# A nanobody against a DUF1904 domain-containing protein

The target was a DUF1904 domain-containing protein from Gammaproteobacteria: MPHIRCRGMQRELVAAISETLVEQLAELTQAPAAHFTIEYIPAEFIATRFGGQAYPFIELFWFDRGQEMQDKAAQLITSVVKATAGNDVDVAIVVQPLARTGYYDNGQHY

The binder began as this nanobody: EVQLVESGGGLVQPGGSLRLSCAASGRLGDFDTVAWYRQAPGKGRELVAGIFGGKRIVYADSVKGRFTISRDNAKNTLYLQMNSLRPEDTAVYYCVARRPLIAGSLSPDLSGLFYWGQGTLVTVSS

Predicted structure:
Amino acid sequence: MPHIRCRGMQRELVAAISETLVEQLAELTQAPAAHFTIEYIPAEFIATRFGGQAYPFIELFWFDRGQEMQDKAAQLITSVVKATAGNDVDVAIVVQPLARTGYYDNGQHY
Amino acid sequence: EVQLVESGGGLVQPGGSLRLSCAASGRLGDFDTVAWYRQAPGKGRELVAGIFGGKRIVYADSVKGRFTISRDNAKNTLYLQMNSLRPEDTAVYYCVARRPLIAGSLSPDLSGLFYWGQGTLVTVSS
Repeated sequence: MPHIRCRGMQRELVAAISETLVEQLAELTQAPAAHFTIEYIPAEFIATRFGGQAYPFIELFWFDRGQEMQDKAAQLITSVVKATAGNDVDVAIVVQPLARTGYYDNGQHY
Repeated sequence: EVQLVESGGGLVQPGGSLRLSCAASGRLGDFDTVAWYRQAPGKGRELVAGIFGGKRIVYADSVKGRFTISRDNAKNTLYLQMNSLRPEDTAVYYCVARRPLIAGSLSPDLSGLFYWGQGTLVTVSS
């Protein structure tokens, strides 16, 4: 189920980090790698604290795993992005923890 | 510590070719990720081409079919062959190398993993 949406990054960078990110997150969470989805979302940033310049903005949707695991996942995603895009790149992550009953697979929730 | 030094930049006419080289002071084979980035005046830095995780070769759409990245670990050198150059390819080109990312050992300070060269200027103008 984990779904990661990436805005403010080159499509090619998202593609380049995707296998590593899935492998690292699957190991962290002890979840099957096949359950992870990474999306590239093209977005035009109109106004930002960087004068309208885009920056990596990443959404993680997953079943709630508590604050400690959430922190580790956010830190891991940040590290992978900075390691590829440059340590001076600001990375923003929003985590959207879901209840199992809020996720429907073919019409049925977990 | 590893130093990366780019060379091969210069002035070239549209449609021309250049080959950029990046000499590493250490063992280039110790890096699973090597890449070329570029920065045009007044623009943000962008990925041009890279070899990620030792196996995945990626090109920006704007250079696909025109540029070729390659590495020679015996010579500790990364190359970028640039053909059919266009004015919009004008930029400072940077060589980048990164050590493998290991689960459970990631650090907030990535300076020991991520090395940049000083850059070489490519100008495409008639």

Let's look at the site, numbering residues sequentially along each chain. The binder's CDR2 loop lay against the target's helical surface around Ala15 and Ala16, while CDR3 covered a helical stretch from Leu76 to Thr84. The framework joined in, with binder Tyr37 hydrogen-bonding to the backbone of target Thr84 and binder Arg45 pairing with target Asp88.

Every structure and effect here was computed by a predictive model, and none was measured.

## Around the CDR2 and CDR3 loops

The first mutant, Pro108Val, replaced a CDR3 proline that had no consistent contact with the target. Predicted binding was essentially unchanged, so proline stayed. The valine only grazed target Gln75 and Ser79, probably too lightly to matter.

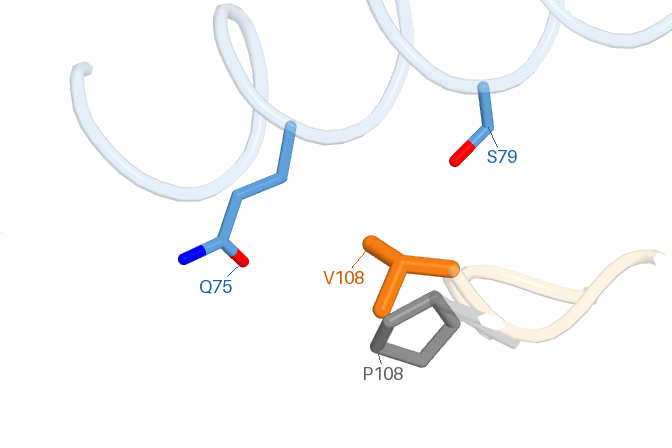
Pro108Val near target Gln75 and Ser79, with the old side chain gray, the new one orange and target residues blue. Each close-up shows one of several predicted models, with close polar atoms joined by dashes; only those that persist from model to model count as bonds in the text.

In CDR2, Arg56Lys changed an arginine that rested on target Ala15 and hydrogen-bonded to its backbone. The swap made little difference to predicted binding and was set aside. Lysine kept the hydrogen bond, suggesting that another long, flexible donor could fit here.

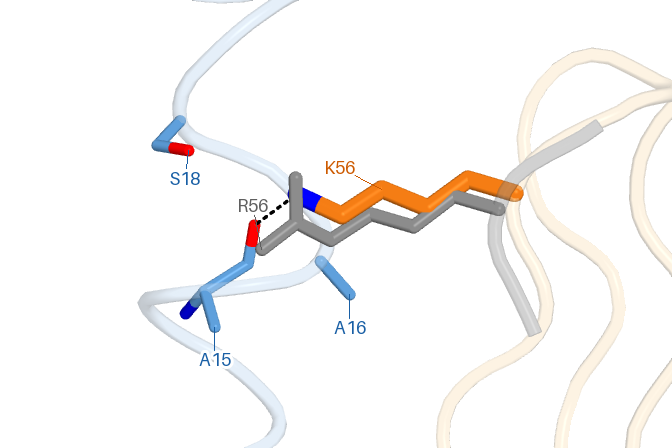
Arg56Lys beside target Ala15, Ala16 and Ser18.

Gly53Asn put a side chain on a CDR2 position that had no regular target partner. It was predicted to boost binding, and this mutant became the best design so far. The asparagine formed a hydrogen bond with target Thr20, so the gain likely came from an amide reaching a polar group that glycine could not.

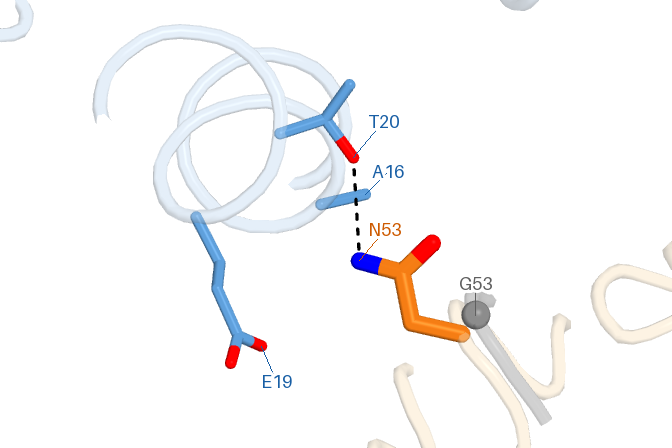
Gly53Asn with target Ala16, Glu19 and Thr20.

Arg98Met altered a CDR3 arginine that lay against target Ala83 and hydrogen-bonded to Thr84. This was predicted to weaken binding, and arginine stayed. Methionine touched both residues but lacked the hydrogen bond, a plausible reason for the decline. Binder Phe52 also lost touch with target Thr84, as did binder Leu101 with target Thr20.

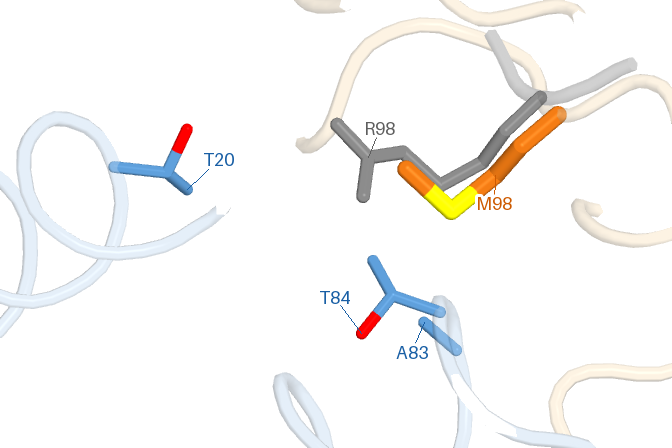
Arg98Met among target Thr20, Ala83 and Thr84.

Further along CDR3, Gly104Pro replaced a glycine that just brushed target Glu27. Predicted binding held level, and the swap was not kept. Proline settled against target Gln24, and the loop gained contacts with target Lys72, Ser79 and Ala83 while losing one with Thr20. New contacts alone, then, did not guarantee a better prediction.

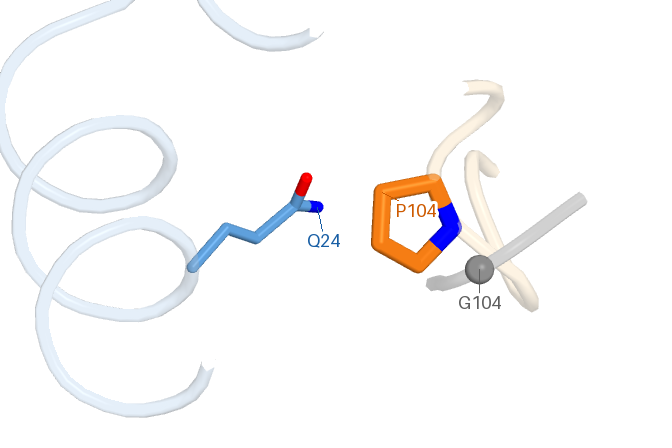
Gly104Pro near target Gln24, with the old binder laid onto the new pose.

Val58Ile enlarged a CDR2 valine that leaned on target Glu12. The swap was predicted to strengthen binding and was carried forward with Asn53. Isoleucine still touched Glu12 and also reached target Ala15 and Ala16, whose small side chains probably left room for its extra carbon. Elsewhere, binder Arg98 gained a hydrogen bond to the backbone of target Ala83.

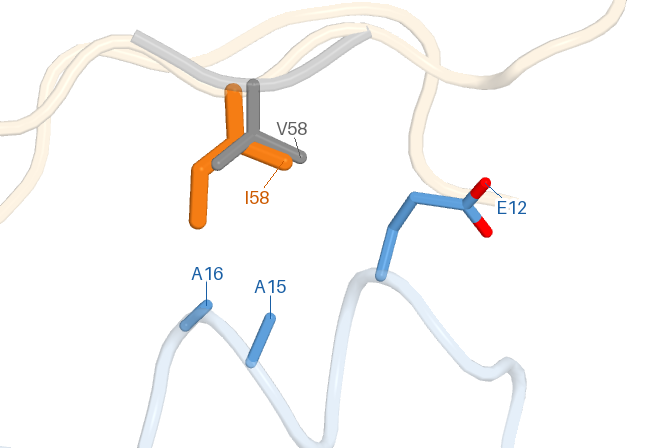
Val58Ile against target Glu12, Ala15 and Ala16.

## CDR3 along the helix from Leu76 to Thr84

Arg98Leu removed that arginine, which now hydrogen-bonded to both target Ala83 and Thr84. It was predicted to diminish binding sharply and was dropped. Leucine still touched Ala83, but its side chain could make neither bond, which likely mattered. Binder Arg45, Phe52 and Ile58 lost contacts too, although Leu101 gained some.

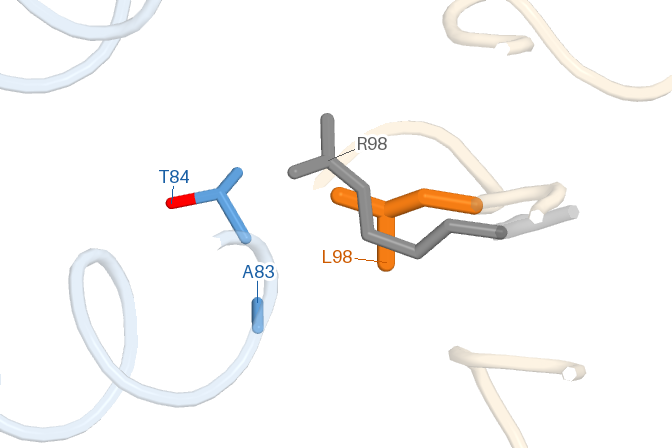
Arg98Leu beside target Ala83 and Thr84.

Leu106Gln changed a leucine nestled against target Leu76 and Ser79. The mutant was predicted to bind more weakly, so leucine remained. Glutamine found no lasting contact, and binder Phe52 and Arg98 lost interactions as well. This patch seemed to prefer a hydrophobic side chain to an amide, which is costly to take out of water.

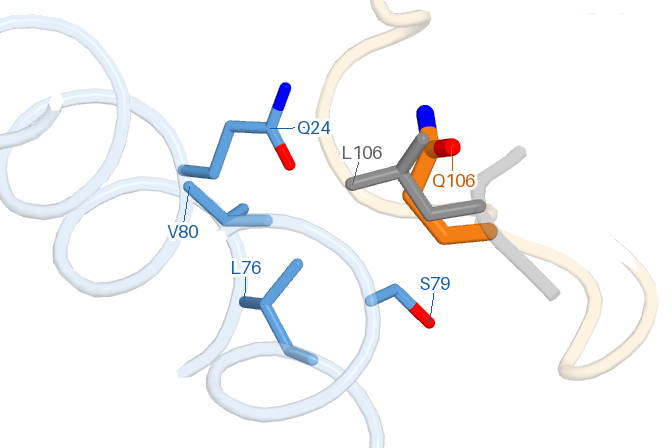
Leu106Gln with target Gln24, Leu76, Ser79 and Val80.

## The surfaces around Ala16 and Ala83

Phe52Met replaced a CDR2 ring that spanned target Ala16 and Thr84. It was predicted to weaken binding greatly and was discarded. Methionine touched only Ala16, while binder Arg56 and Ile58 lost their packing against target Ala15. The broad, rigid ring may have both linked the two helical stretches and steadied its neighbors.

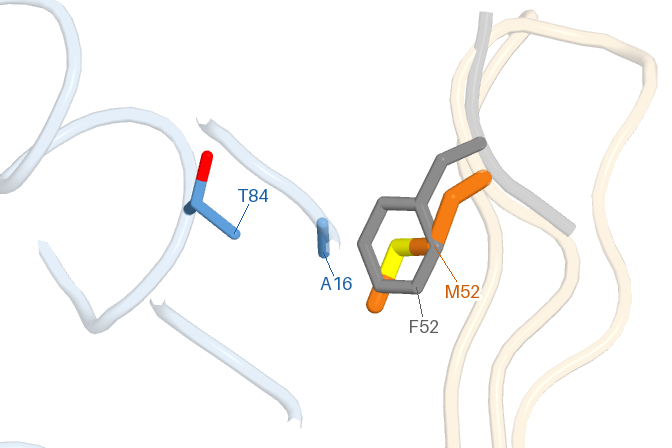
Phe52Met near target Ala16 and Thr84.

Arg56Leu exchanged an arginine that by now hydrogen-bonded to target Ser18 as well as the Ala15 backbone. Predicted binding scarcely moved, and the best design so far stood. Leucine merely skimmed target Ala15 and Ala16, so those hydrogen bonds were apparently dispensable.

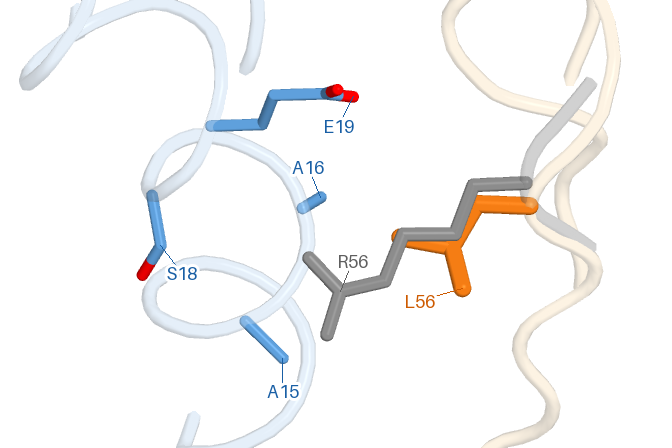
Arg56Leu beside target Ala15, Ala16, Ser18 and Glu19.

Phe52Leu put a branched side chain in place of the ring between target Ala16 and Thr84. This was predicted to diminish binding steeply, and phenylalanine stayed. The complex could not be modelled reliably, leaving no contacts to interpret. Taken with methionine, the result suggested that hydrophobicity alone was not enough here.

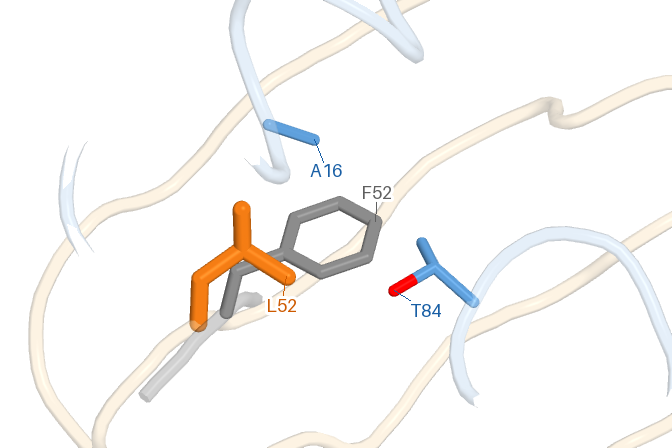
Phe52Leu with target Ala16 and Thr84.

In CDR3, Leu110Arg replaced a leucine resting on target Lys82 and Ala83. The swap was predicted to weaken binding and was left behind. Arginine made no stable contact. Lost nonpolar packing was a likely cause, perhaps compounded by placing a positive charge near the lysine.

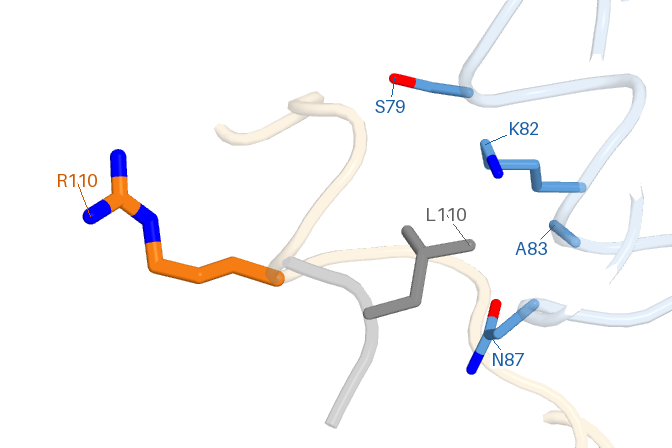
Leu110Arg near target Ser79, Lys82, Ala83 and Asn87.

Arg56Trp returned to the CDR2 arginine bonded to target Ala15 and Ser18. Predicted binding fell a long way, so arginine was retained. No trustworthy arrangement of the complex emerged, and the cause remained uncertain. Since lysine and leucine had been tolerated, the bulky, rigid indole may simply not have fitted.

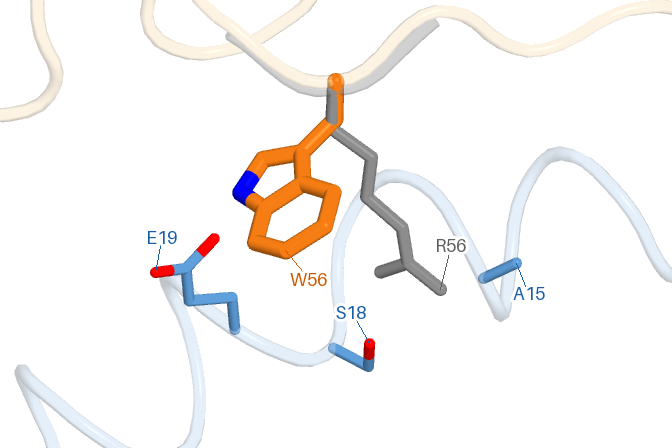
Arg56Trp laid onto the earlier design's pose, beside target Ala15, Ser18 and Glu19.

Arg98Ile replaced the CDR3 arginine bonded to target Ala83 and Thr84. It was predicted to diminish binding severely and was not adopted. The binder's placement was too uncertain to read contacts from. Still, methionine, leucine and isoleucine all lack arginine's charged, hydrogen-bonding tip, which pointed to that group as the missing piece.

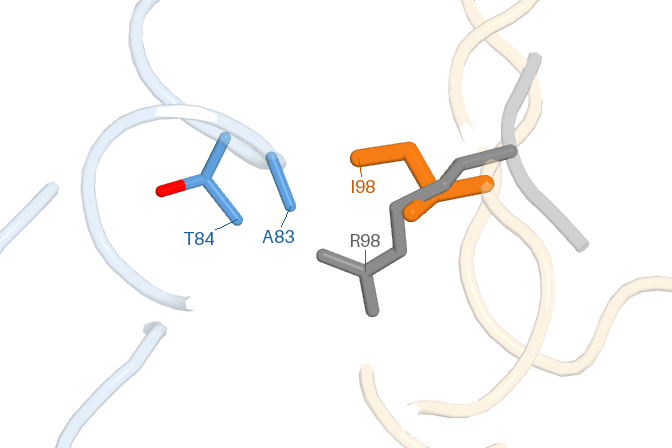
Arg98Ile with target Ala83 and Thr84.

## Beside Glu19 and the loop at Gly86

Lys55Leu changed a CDR2 lysine that formed a salt bridge with target Glu19. It was predicted to weaken binding substantially, and lysine stayed. Leucine had no persistent target contact, so losing the attraction between opposite charges was the simplest explanation.

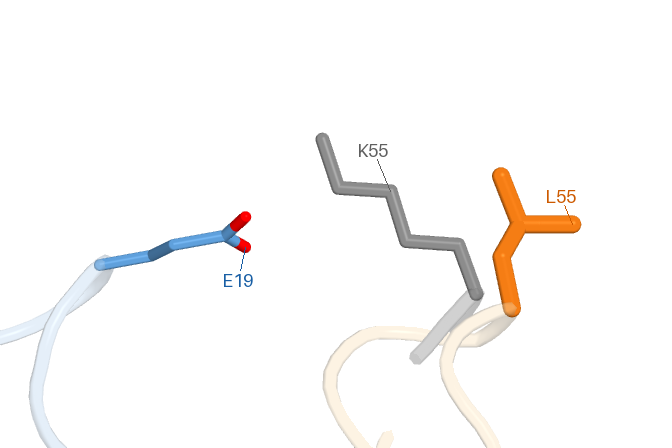
Lys55Leu near target Glu19.

Phe114Asn replaced a CDR3 ring lying across target Ala83, Thr84 and Gly86. It was predicted to boost binding greatly and was kept. Asparagine hydrogen-bonded to target Asn87 and the backbone of Ala83, while binder Arg98 gave up its own bond to that backbone. Binder Tyr37 and Trp116 now packed against target Ala85, and binder Leu110 reached target Asn87. The smaller, polar side chain probably suited the end of the helix and let its neighbors draw closer.

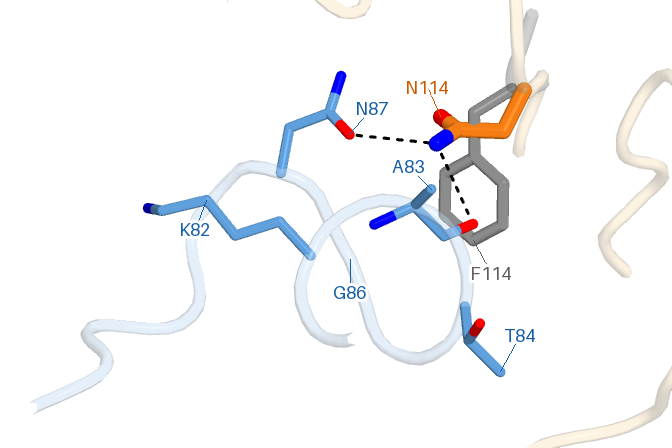
Phe114Asn among target Lys82, Ala83, Thr84, Gly86 and Asn87.

## The whole interface

The best design overall, Gly53Asn + Val58Ile + Phe114Asn, had a confidently modelled interface and was predicted to bind far more strongly than the starting nanobody.

Its sequence was: EVQLVESGGGLVQPGGSLRLSCAASGRLGDFDTVAWYRQAPGKGRELVAGIFNGKRIIYADSVKGRFTISRDNAKNTLYLQMNSLRPEDTAVYYCVARRPLIAGSLSPDLSGLNYWGQGTLVTVSS

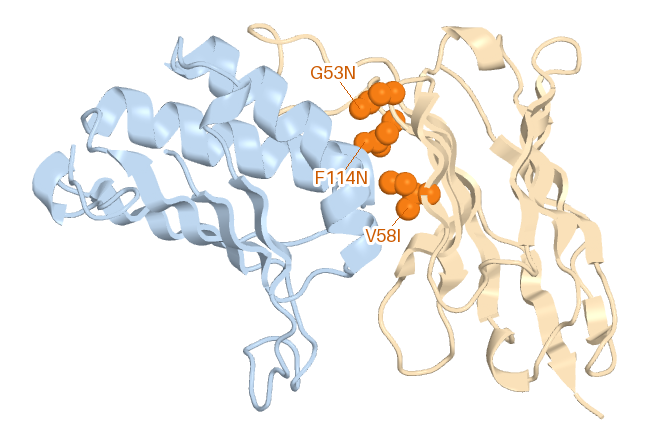
The final complex, with the target pale blue, the binder pale orange and side chains that differ from the start as orange spheres.

So what did this target want from a binder? In CDR2, the predictions favored phenylalanine at 52 spanning target Ala16 and Thr84, asparagine at 53 bonding to target Thr20, and isoleucine at 58 covering target Ala15 and Ala16. They also preferred lysine to leucine at 55, although its salt bridge was not among the final model's contacts.

In CDR3, they favored arginine at 98 bonding to target Thr84, leucines at 106 and 110 along the helix, and a small amide at 114 where that helix met its loop. Framework residues Tyr37, Arg45, Leu47, Asp61 and Trp116 also made contacts but were never varied.

The predictions argued against aliphatic replacements at binder positions 52, 55 and 98, glutamine at 106, arginine at 110 and tryptophan at 56. They were indifferent to lysine or leucine at 56, proline at 104 and valine at 108.